# Tuning a nanobody against a DUF1257 protein

The target is a DUF1257 domain-containing protein from Candidatus Methanodesulfokores washburnensis; the sequence used may be just one domain of it. The site is a largely helical surface bordered by loops, and the binder is a 115-residue nanobody.

Target sequence: MMSHFSTIKIKIKNPNIDLLKNTVNRIAQETGGQIVEEIRDANYNTLIQGRDFVIGFTNDTFYRGVGIRIDENGEVRLVGDFWRVSQEGIEKFKQLLVQRYASEAMKYSLMKLGYKVQEQKVQNKIVIHAMEVM

Starting nanobody sequence: QVQLQESGGGLVQAGGSLRLSCAASGSNLDESIVTWYRQAPGKQREWVATMLLFGITIYASSVEGRFTLSRDNAKNTVYLQMNSLKPEDTAVYYCNLLYKRRQYWGQGTQVTVSS

Predicted structure:
């Protein structure tokens, strides 16, 4: 057994890397987590930021860390040692990441077009209001 | 001035592919946000995919991995390539263009996926 790392596919393909990293960073902050440059498993194996993932963090759910990797095919994956991380916690984060990335991408584009953008969370949805600038 | 023309719908067997087109004459795709919606009989209109600025694309979870947006700037056209089609993809597909603070809608194109 060489590694205890797992990968989990996220329904985001060919993302804008900076937007994805910003999205993940905000989720980490909102959940009381910390950005990390290394993710370890129980056997001293190590994933490294920049080599194995583009951004990673720890929080109460991902106590050994979770890294975000973009594969050669443009597919987004979670990587890390998810021992005792609940399936519900994983699924919650997957859904949040997809939702938040789409919201951030939309806001970014609207702002570049000169709109003043206002975000509103309604239950499990994010509603984006775009207002004319001037 | 700005006109949207959708095309590419039709009848296809499950597992097949179609490519929808949204030709947006009179606009500039570099200043536009193009969104595909679909509506099946008796259902509410559903967001499918959006082409944002700088080549950024976002997709509904139900179509991610199967549908792909692209564009041809010379023809001022956005394409929705739909692969691995399922009967539940059957709907009228609508293109929406947000350009210079106005929204424009196409007439819709029917996609029917038989089992």
């Amino acid at each position: 057994m060489m590694s205890h790392f797992s990968t989990i596919k996220i329904k985001i393909k060919n993302p804008n890397i900076d937007l994805l990293k910003n999205t993940v960073n905000r989720i980490a902050q909102e959940t009381g987590g910390q950005i990390v440059e290394e993710i370890r498993d129980a056997n001293y194996n190590t994933l490294i930021q920049g080599r194995d993932f583009v951004i990673g963090f720890t929080n109460d759910t991902f106590y050994r860390g979770v890294g975000i990797r973009i594969d050669e095919n443009g597919e987004v994956r979670l990587v890390g040692d998810f021992w005792r991380v609940s399936q519900e916690g994983i699924e919650k984060f997957k859904q949040l990441l997809v939702q938040r990335y789409a919201s951030e991408a939309m806001k970014y584009s609207l702002m570049k077009l000169g709109y003043k953008v206002q975000e509103q969370k309604v239950q499990n949805k994010i509603v984006i209001h775009a207002m004319e600038v001037m | 001035q700005v006109q949207l023309q959708e095309s590419g719908g039709g009848l296809v067997q499950a597992g097949g592919s179609l490519r929808l087109s949204c030709a947006a004459s009179g606009s500039n795709l570099d200043e536009s946000i193009v969104t595909w919606y679909r509506q099946a009989p008796g259902k509410q209109r559903e967001w499918v995919a959006t082409m944002l600025l700088f080549g950024i694309t976002i997709y509904a979870s139900s179509v991610e991995g199967r549908f792909t947006l692209s564009r041809d700037n010379a023809k001022n056209t956005v394409y929705l390539q739909m692969n691995s089609l399922k009967p539940e993809d059957t709907a009228v597909y609508y293109c929406n263009l947000l350009y210079k603070r106005r929204q424009y809608w196409g007439q819709g194109t029917q996609v029917t996926v038989s089992s």

Numbering runs sequentially along each chain, without an antibody scheme. All structures here are computed, so every effect on binding is a prediction rather than a measurement.

The site centers on the target's helical stretch from Tyr101 to Leu113, with Asn16, Tyr115 and Glu132 in loops nearby. The nanobody approaches mainly through CDR2, with Ile33 from CDR1 and Leu98 and Arg101 from CDR3. Each step mutates the best design so far, called the reference, and is compared with it.

## Step 1: Positions 31, 50 and 54

Mutating the binder's glutamate 31 to glutamine, threonine 50 to glutamine and phenylalanine 54 to glycine decreases predicted affinity sharply. In the reference, Glu31 grazes target Leu113, Thr50 rests on Met106, and Phe54 lies against Tyr108 and Lys112. The variant has no reliable pose. Glycine removes a large packing surface and loosens the backbone, a plausible but unisolated cause.

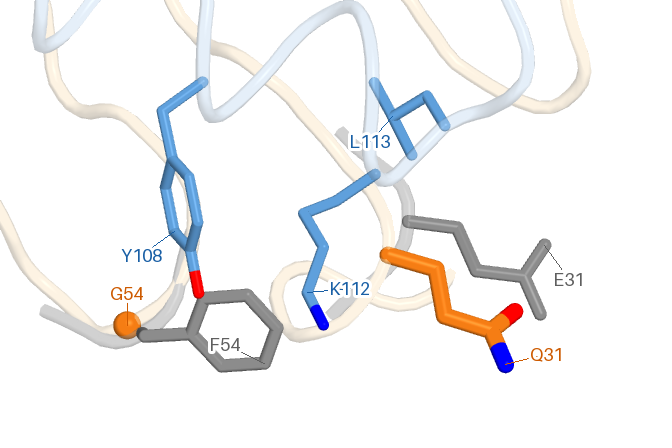
Phenylalanine 54 to glycine and glutamate 31 to glutamine near target Tyr108, Lys112 and Leu113, with old side chains gray, new ones orange and target residues blue. The close-ups each come from a single predicted structure, whose polar contacts are dashed; the discussion ignores those that don't recur across predictions.

## Step 2: Positions 56 and 101

Isoleucine 56 to valine with arginine 101 to glutamine gives a poorer predicted binder. Position 56 moves from target Asn16 and Tyr108 to Tyr101 and Ala105. Binder Gln101 still touches target Tyr115 and Glu132, but lacks arginine's backbone hydrogen bond to the first and salt bridge to the second. Either those losses or the repacking could be responsible.

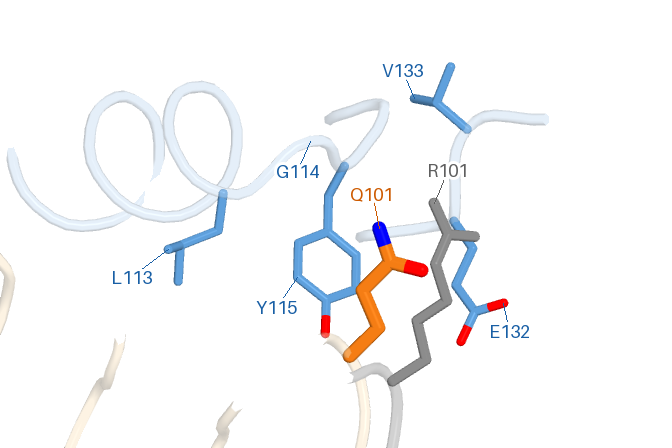
Arginine 101 to glutamine beside target Tyr115 and Glu132.

## Step 3: Positions 53, 54 and 58

Together, leucine 53 to tyrosine, phenylalanine 54 to leucine and isoleucine 58 to lysine are expected to hurt badly. No dependable complex emerges. In the reference, Leu53 sits against target Ser109 and Leu113 and makes a backbone hydrogen bond to Ser109, while Ile58 covers Ala102. Tyrosine may crowd the helix, and lysine brings charge to a nonpolar contact.

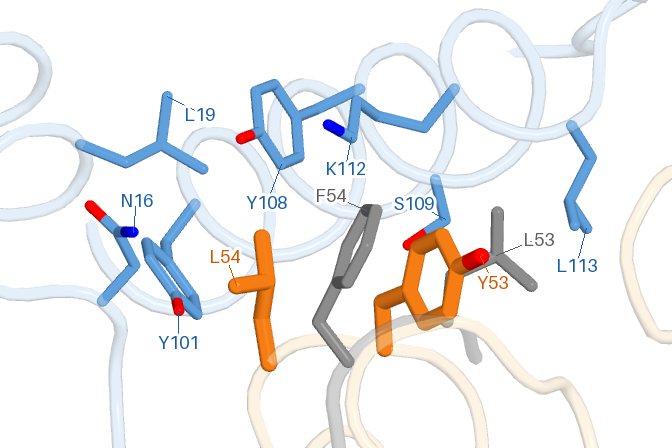
Leucine 53 to tyrosine and phenylalanine 54 to leucine near target Tyr108, Ser109 and Leu113.

## Step 4: Positions 52, 53 and 54

With leucine 52 to methionine, leucine 53 to tyrosine and phenylalanine 54 to isoleucine, predicted affinity decreases steeply. Leu52 ordinarily nestles among target Ala105, Met106 and Ser109, but this variant cannot be placed with confidence. All three replacements keep substantial hydrophobic surface, suggesting that shape also matters here.

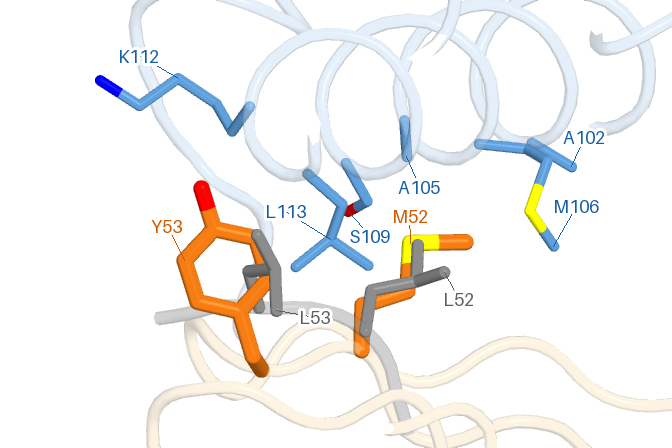
Leucine 52 to methionine and leucine 53 to tyrosine along target Ala105, Met106, Ser109 and Leu113.

## Step 5: Positions 29, 58 and 101

Leucine 29 to valine, isoleucine 58 to leucine and arginine 101 to lysine leave predicted affinity about the same. Position 29 has no lasting target contact in either form. Leu58 keeps target Ala102 and adds Tyr101. Binder Lys101 stays against Tyr115 and Glu132 without the hydrogen bond or salt bridge, so those bonds may be dispensable, or offset by the new packing. The starting design remains the reference.

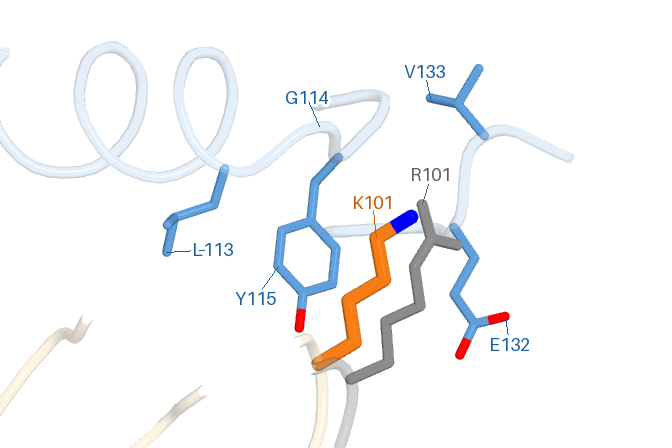
Arginine 101 to lysine beside target Tyr115 and Glu132.

## Step 6: Positions 31 and 52

Changing glutamate 31 to tyrosine and leucine 52 to proline yields a much poorer predicted binder. Its placement is uncertain. Proline probably cannot fill leucine's space beside target Ala105, Met106 and Ser109, and may distort CDR2. The bulky tyrosine near Leu113 could also contribute.

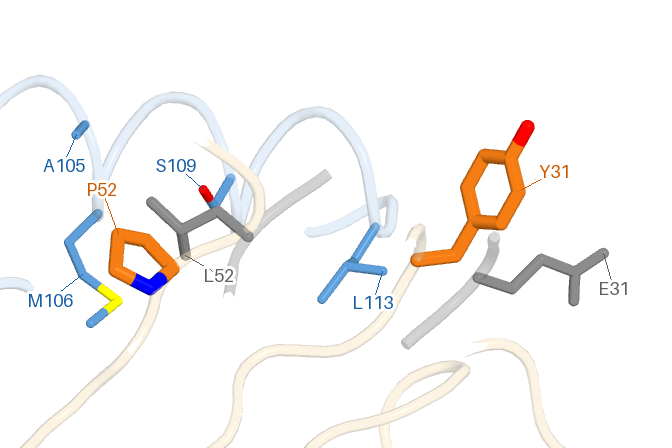
Leucine 52 to proline and glutamate 31 to tyrosine near target Ala105, Met106, Ser109 and Leu113.

## Step 7: Positions 54, 56 and 101

Combining phenylalanine 54 to leucine, isoleucine 56 to valine and arginine 101 to glutamine increases predicted affinity. All three carry forward into a new reference. Leu54 keeps target Tyr108, gives up Lys112 and takes over Asn16 from position 56, where valine meets Tyr101 and Ala105. Binder Gln101 trades arginine's bonds for hydrogen bonds to the backbone of target Leu113 and Gly114. Binder Leu98 gains Leu113, while framework Glu64 leaves target Lys11.

This variant differs from step 2 only at position 54, so leucine makes the difference in this background. Its smaller side chain may let the loops settle differently against the helix.

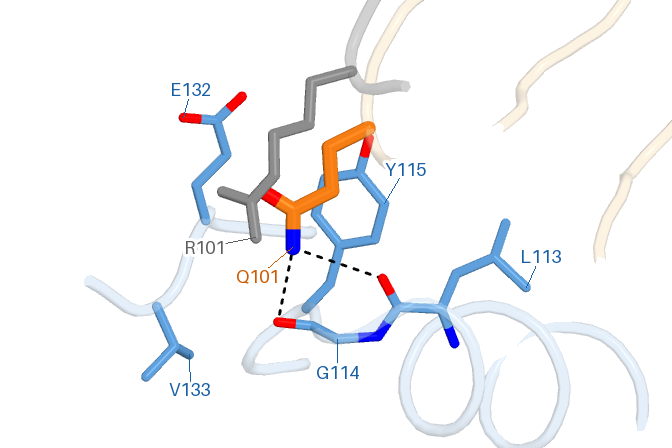
Arginine 101 to glutamine near target Leu113, Gly114, Tyr115 and Glu132.

## Step 8: Positions 56, 58 and 101

Predicted affinity decreases with valine 56 to isoleucine, isoleucine 58 to leucine and glutamine 101 to lysine. Ile56 adds target Asn16, and Leu58 stays on Ala102. Lys101 retains the hydrogen bond to the target's Gly114 backbone but not the one to Leu113, and binder Leu98 also loses Leu113. A looser hold on the helix end may explain the result.

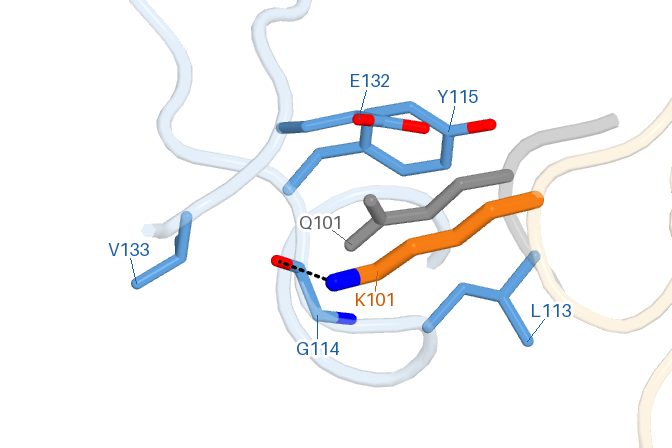
Glutamine 101 to lysine near target Leu113, Gly114 and Tyr115.

## Step 9: Positions 52, 53 and 98

Leucine 52 to histidine, leucine 53 to proline and leucine 98 to alanine are expected to hurt severely. No trustworthy pose results. Leu53 in the current reference spans target Tyr108, Ser109, Lys112 and Leu113, and Leu98 covers Leu113 and Tyr115. Proline has no backbone NH to donate, histidine adds polarity and alanine removes bulk; any of these could matter.

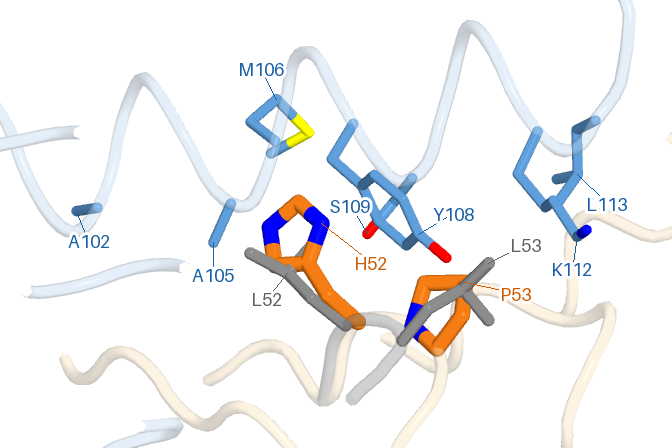
Leucine 52 to histidine and leucine 53 to proline, overlaid on the reference pose near target Met106, Ser109 and Leu113.

## Step 10: Positions 98 and 101

The CDR3 pair leucine 98 to tyrosine and glutamine 101 to tryptophan makes a far poorer predicted binder. The model finds no convincing arrangement. Two large rings may not fit around target Leu113 and Tyr115, and tryptophan is unlikely to reproduce the hydrogen bonds of glutamine's amide.

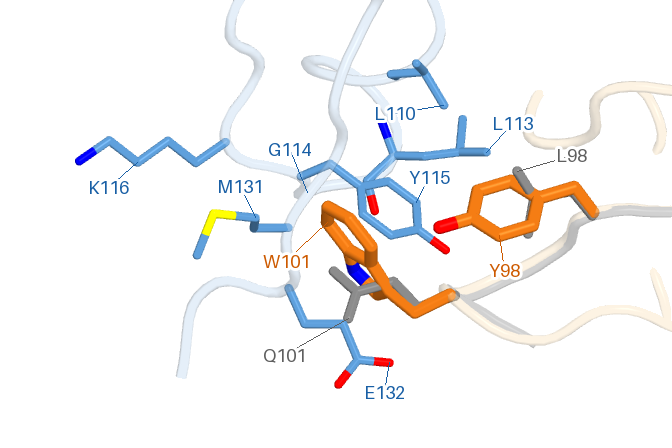
Glutamine 101 to tryptophan and leucine 98 to tyrosine, overlaid on the reference pose near target Leu113, Gly114 and Tyr115.

## Step 11: Positions 52 and 53

Mutating leucine 52 to threonine and leucine 53 to isoleucine decreases predicted affinity. Thr52 keeps target Ala105 and Met106 but loses Ser109. Ile53 preserves the backbone hydrogen bond, yet no longer reaches Tyr108 or Lys112. Both residues branch close to the backbone and seem to cover the helix less well, even though binder Leu54 picks up Ala105 and Val56 picks up Ala102.

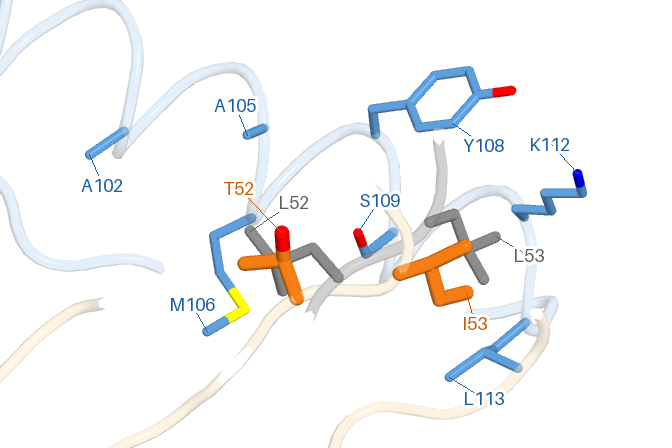
Leucine 53 to isoleucine and leucine 52 to threonine near target Met106, Tyr108, Ser109 and Lys112.

## Step 12: Positions 33, 52 and 54

Isoleucine 33 to leucine, leucine 52 to phenylalanine and leucine 54 to phenylalanine produce a large decrease in predicted affinity. The pose shifts. Leu33 loses target Ser109 and Leu110, keeping only Leu113; Phe52 loses Ala105; and Val56 displaces Ile58 on Ala102. Phe54 gains Ala105 and a backbone hydrogen bond to target Tyr101, but the added bulk may push the nanobody out of register.

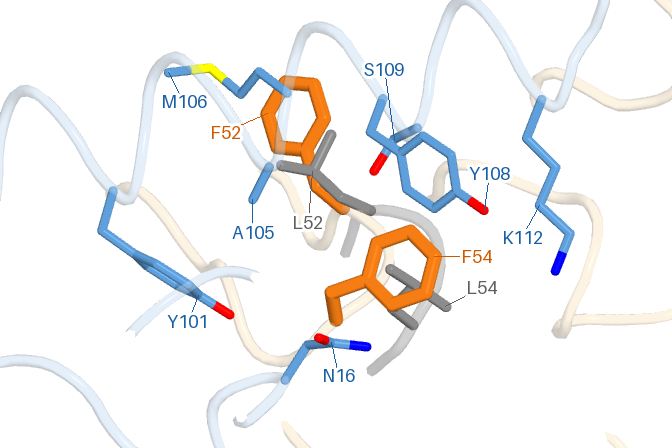
Leucine 54 to phenylalanine and leucine 52 to phenylalanine near target Tyr101, Ala105, Met106 and Tyr108.

## Step 13: Positions 33 and 53

Switching isoleucine 33 to lysine and leucine 53 to glutamine is expected to hurt greatly. The complex is left poorly defined. Both original residues touch target Leu113, and Ile33 also meets Leu110. Burying charged or polar groups against these leucines would likely cost hydration with little in return.

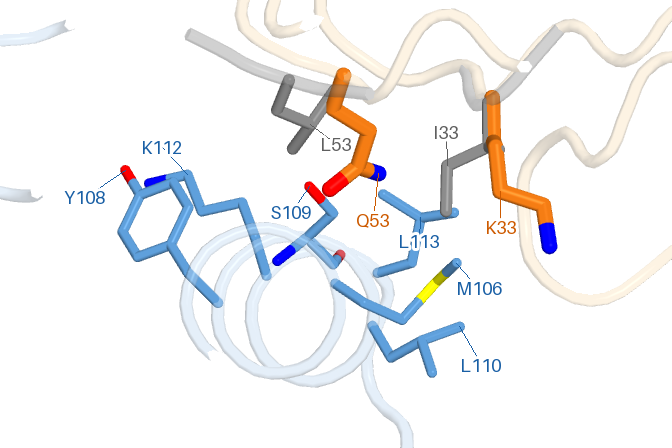
Leucine 53 to glutamine and isoleucine 33 to lysine, overlaid on the reference pose near target Ser109, Leu110 and Leu113.

## Step 14: Positions 31 and 57

Glutamate 31 to leucine with threonine 57 to proline gives a better predicted binder. Both mutations enter the new reference. Where Glu31 only brushes target Leu113, Leu31 rests against Lys112, probably along its hydrocarbon stem. Binder Ile33 loses Leu110. Position 57 makes no persistent contact before or after, though proline might stiffen CDR2. Neither mutation is tested alone, so the credit cannot be divided.

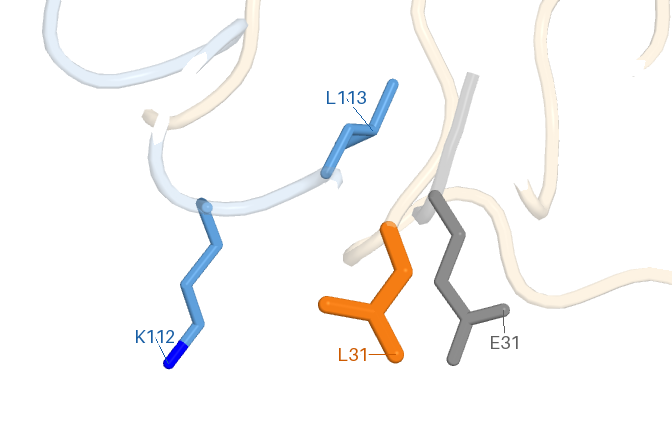
Glutamate 31 to leucine beside target Lys112 and Leu113.

## Step 15: Positions 33, 52 and 98

After isoleucine 33 to phenylalanine, leucine 52 to valine and leucine 98 to isoleucine, predicted affinity decreases substantially. No pose is credible, and the reference stands. Phenylalanine may crowd target Ser109 and Leu113, valine may underfill the space by Met106, and isoleucine reshapes the contact with Tyr115.

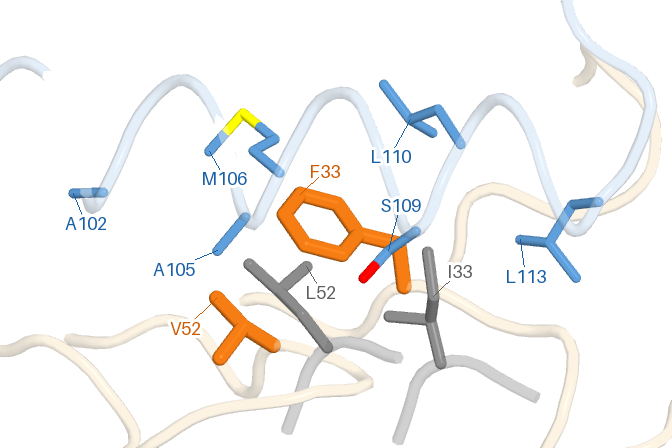
Isoleucine 33 to phenylalanine and leucine 52 to valine near target Met106, Ser109 and Leu113.

## The resulting design

The best design comes from step 14 and carries Leu31, Leu54, Val56, Pro57 and Gln101. It is a far better predicted binder than the starting nanobody, with a confidently modeled interface.

Final sequence: QVQLQESGGGLVQAGGSLRLSCAASGSNLDLSIVTWYRQAPGKQREWVATMLLLGVPIYASSVEGRFTLSRDNAKNTVYLQMNSLKPEDTAVYYCNLLYKQRQYWGQGTQVTVSS

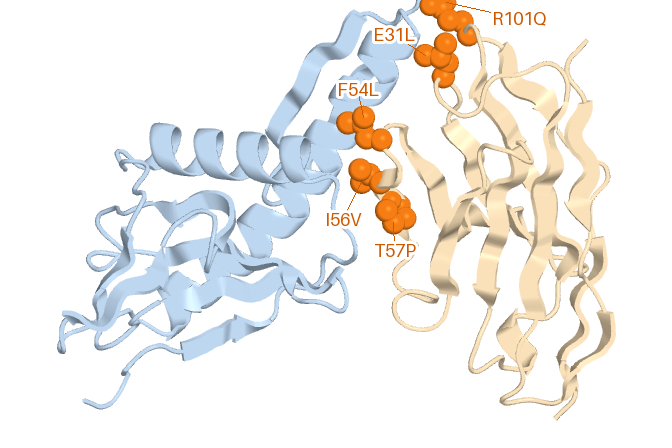
The whole final complex, with the target pale blue, the binder pale orange and side chains that differ from the start as orange spheres.

## What this target wants

The predictions favor medium-sized aliphatic side chains along the target helix. Binder Leu52 fits over Ala105, Met106 and Ser109, while Leu53 spans Tyr108 to Leu113 and makes a backbone hydrogen bond to Ser109. Ile33 and Leu98 close around target Leu113. Every variant that alters one of these four positions is a poorer predicted binder, although none alters just one residue.

At the edges, the models favor Leu54 against target Asn16 and Tyr108, in combination with Val56 and Gln101. The valine covers target Tyr101 and Ala105, and the glutamine's neutral amide bonds to the backbone at the helix end, with no salt bridge needed. Leu31 against target Lys112 is favored as a pair with Pro57.

The predictions argue against aromatic bulk, charge or polar groups at binder positions 33, 52, 53 and 98, and against proline at 52 or 53. Even exchanges among aliphatic residues deserve caution there, because side-chain shape appears to matter alongside hydrophobicity.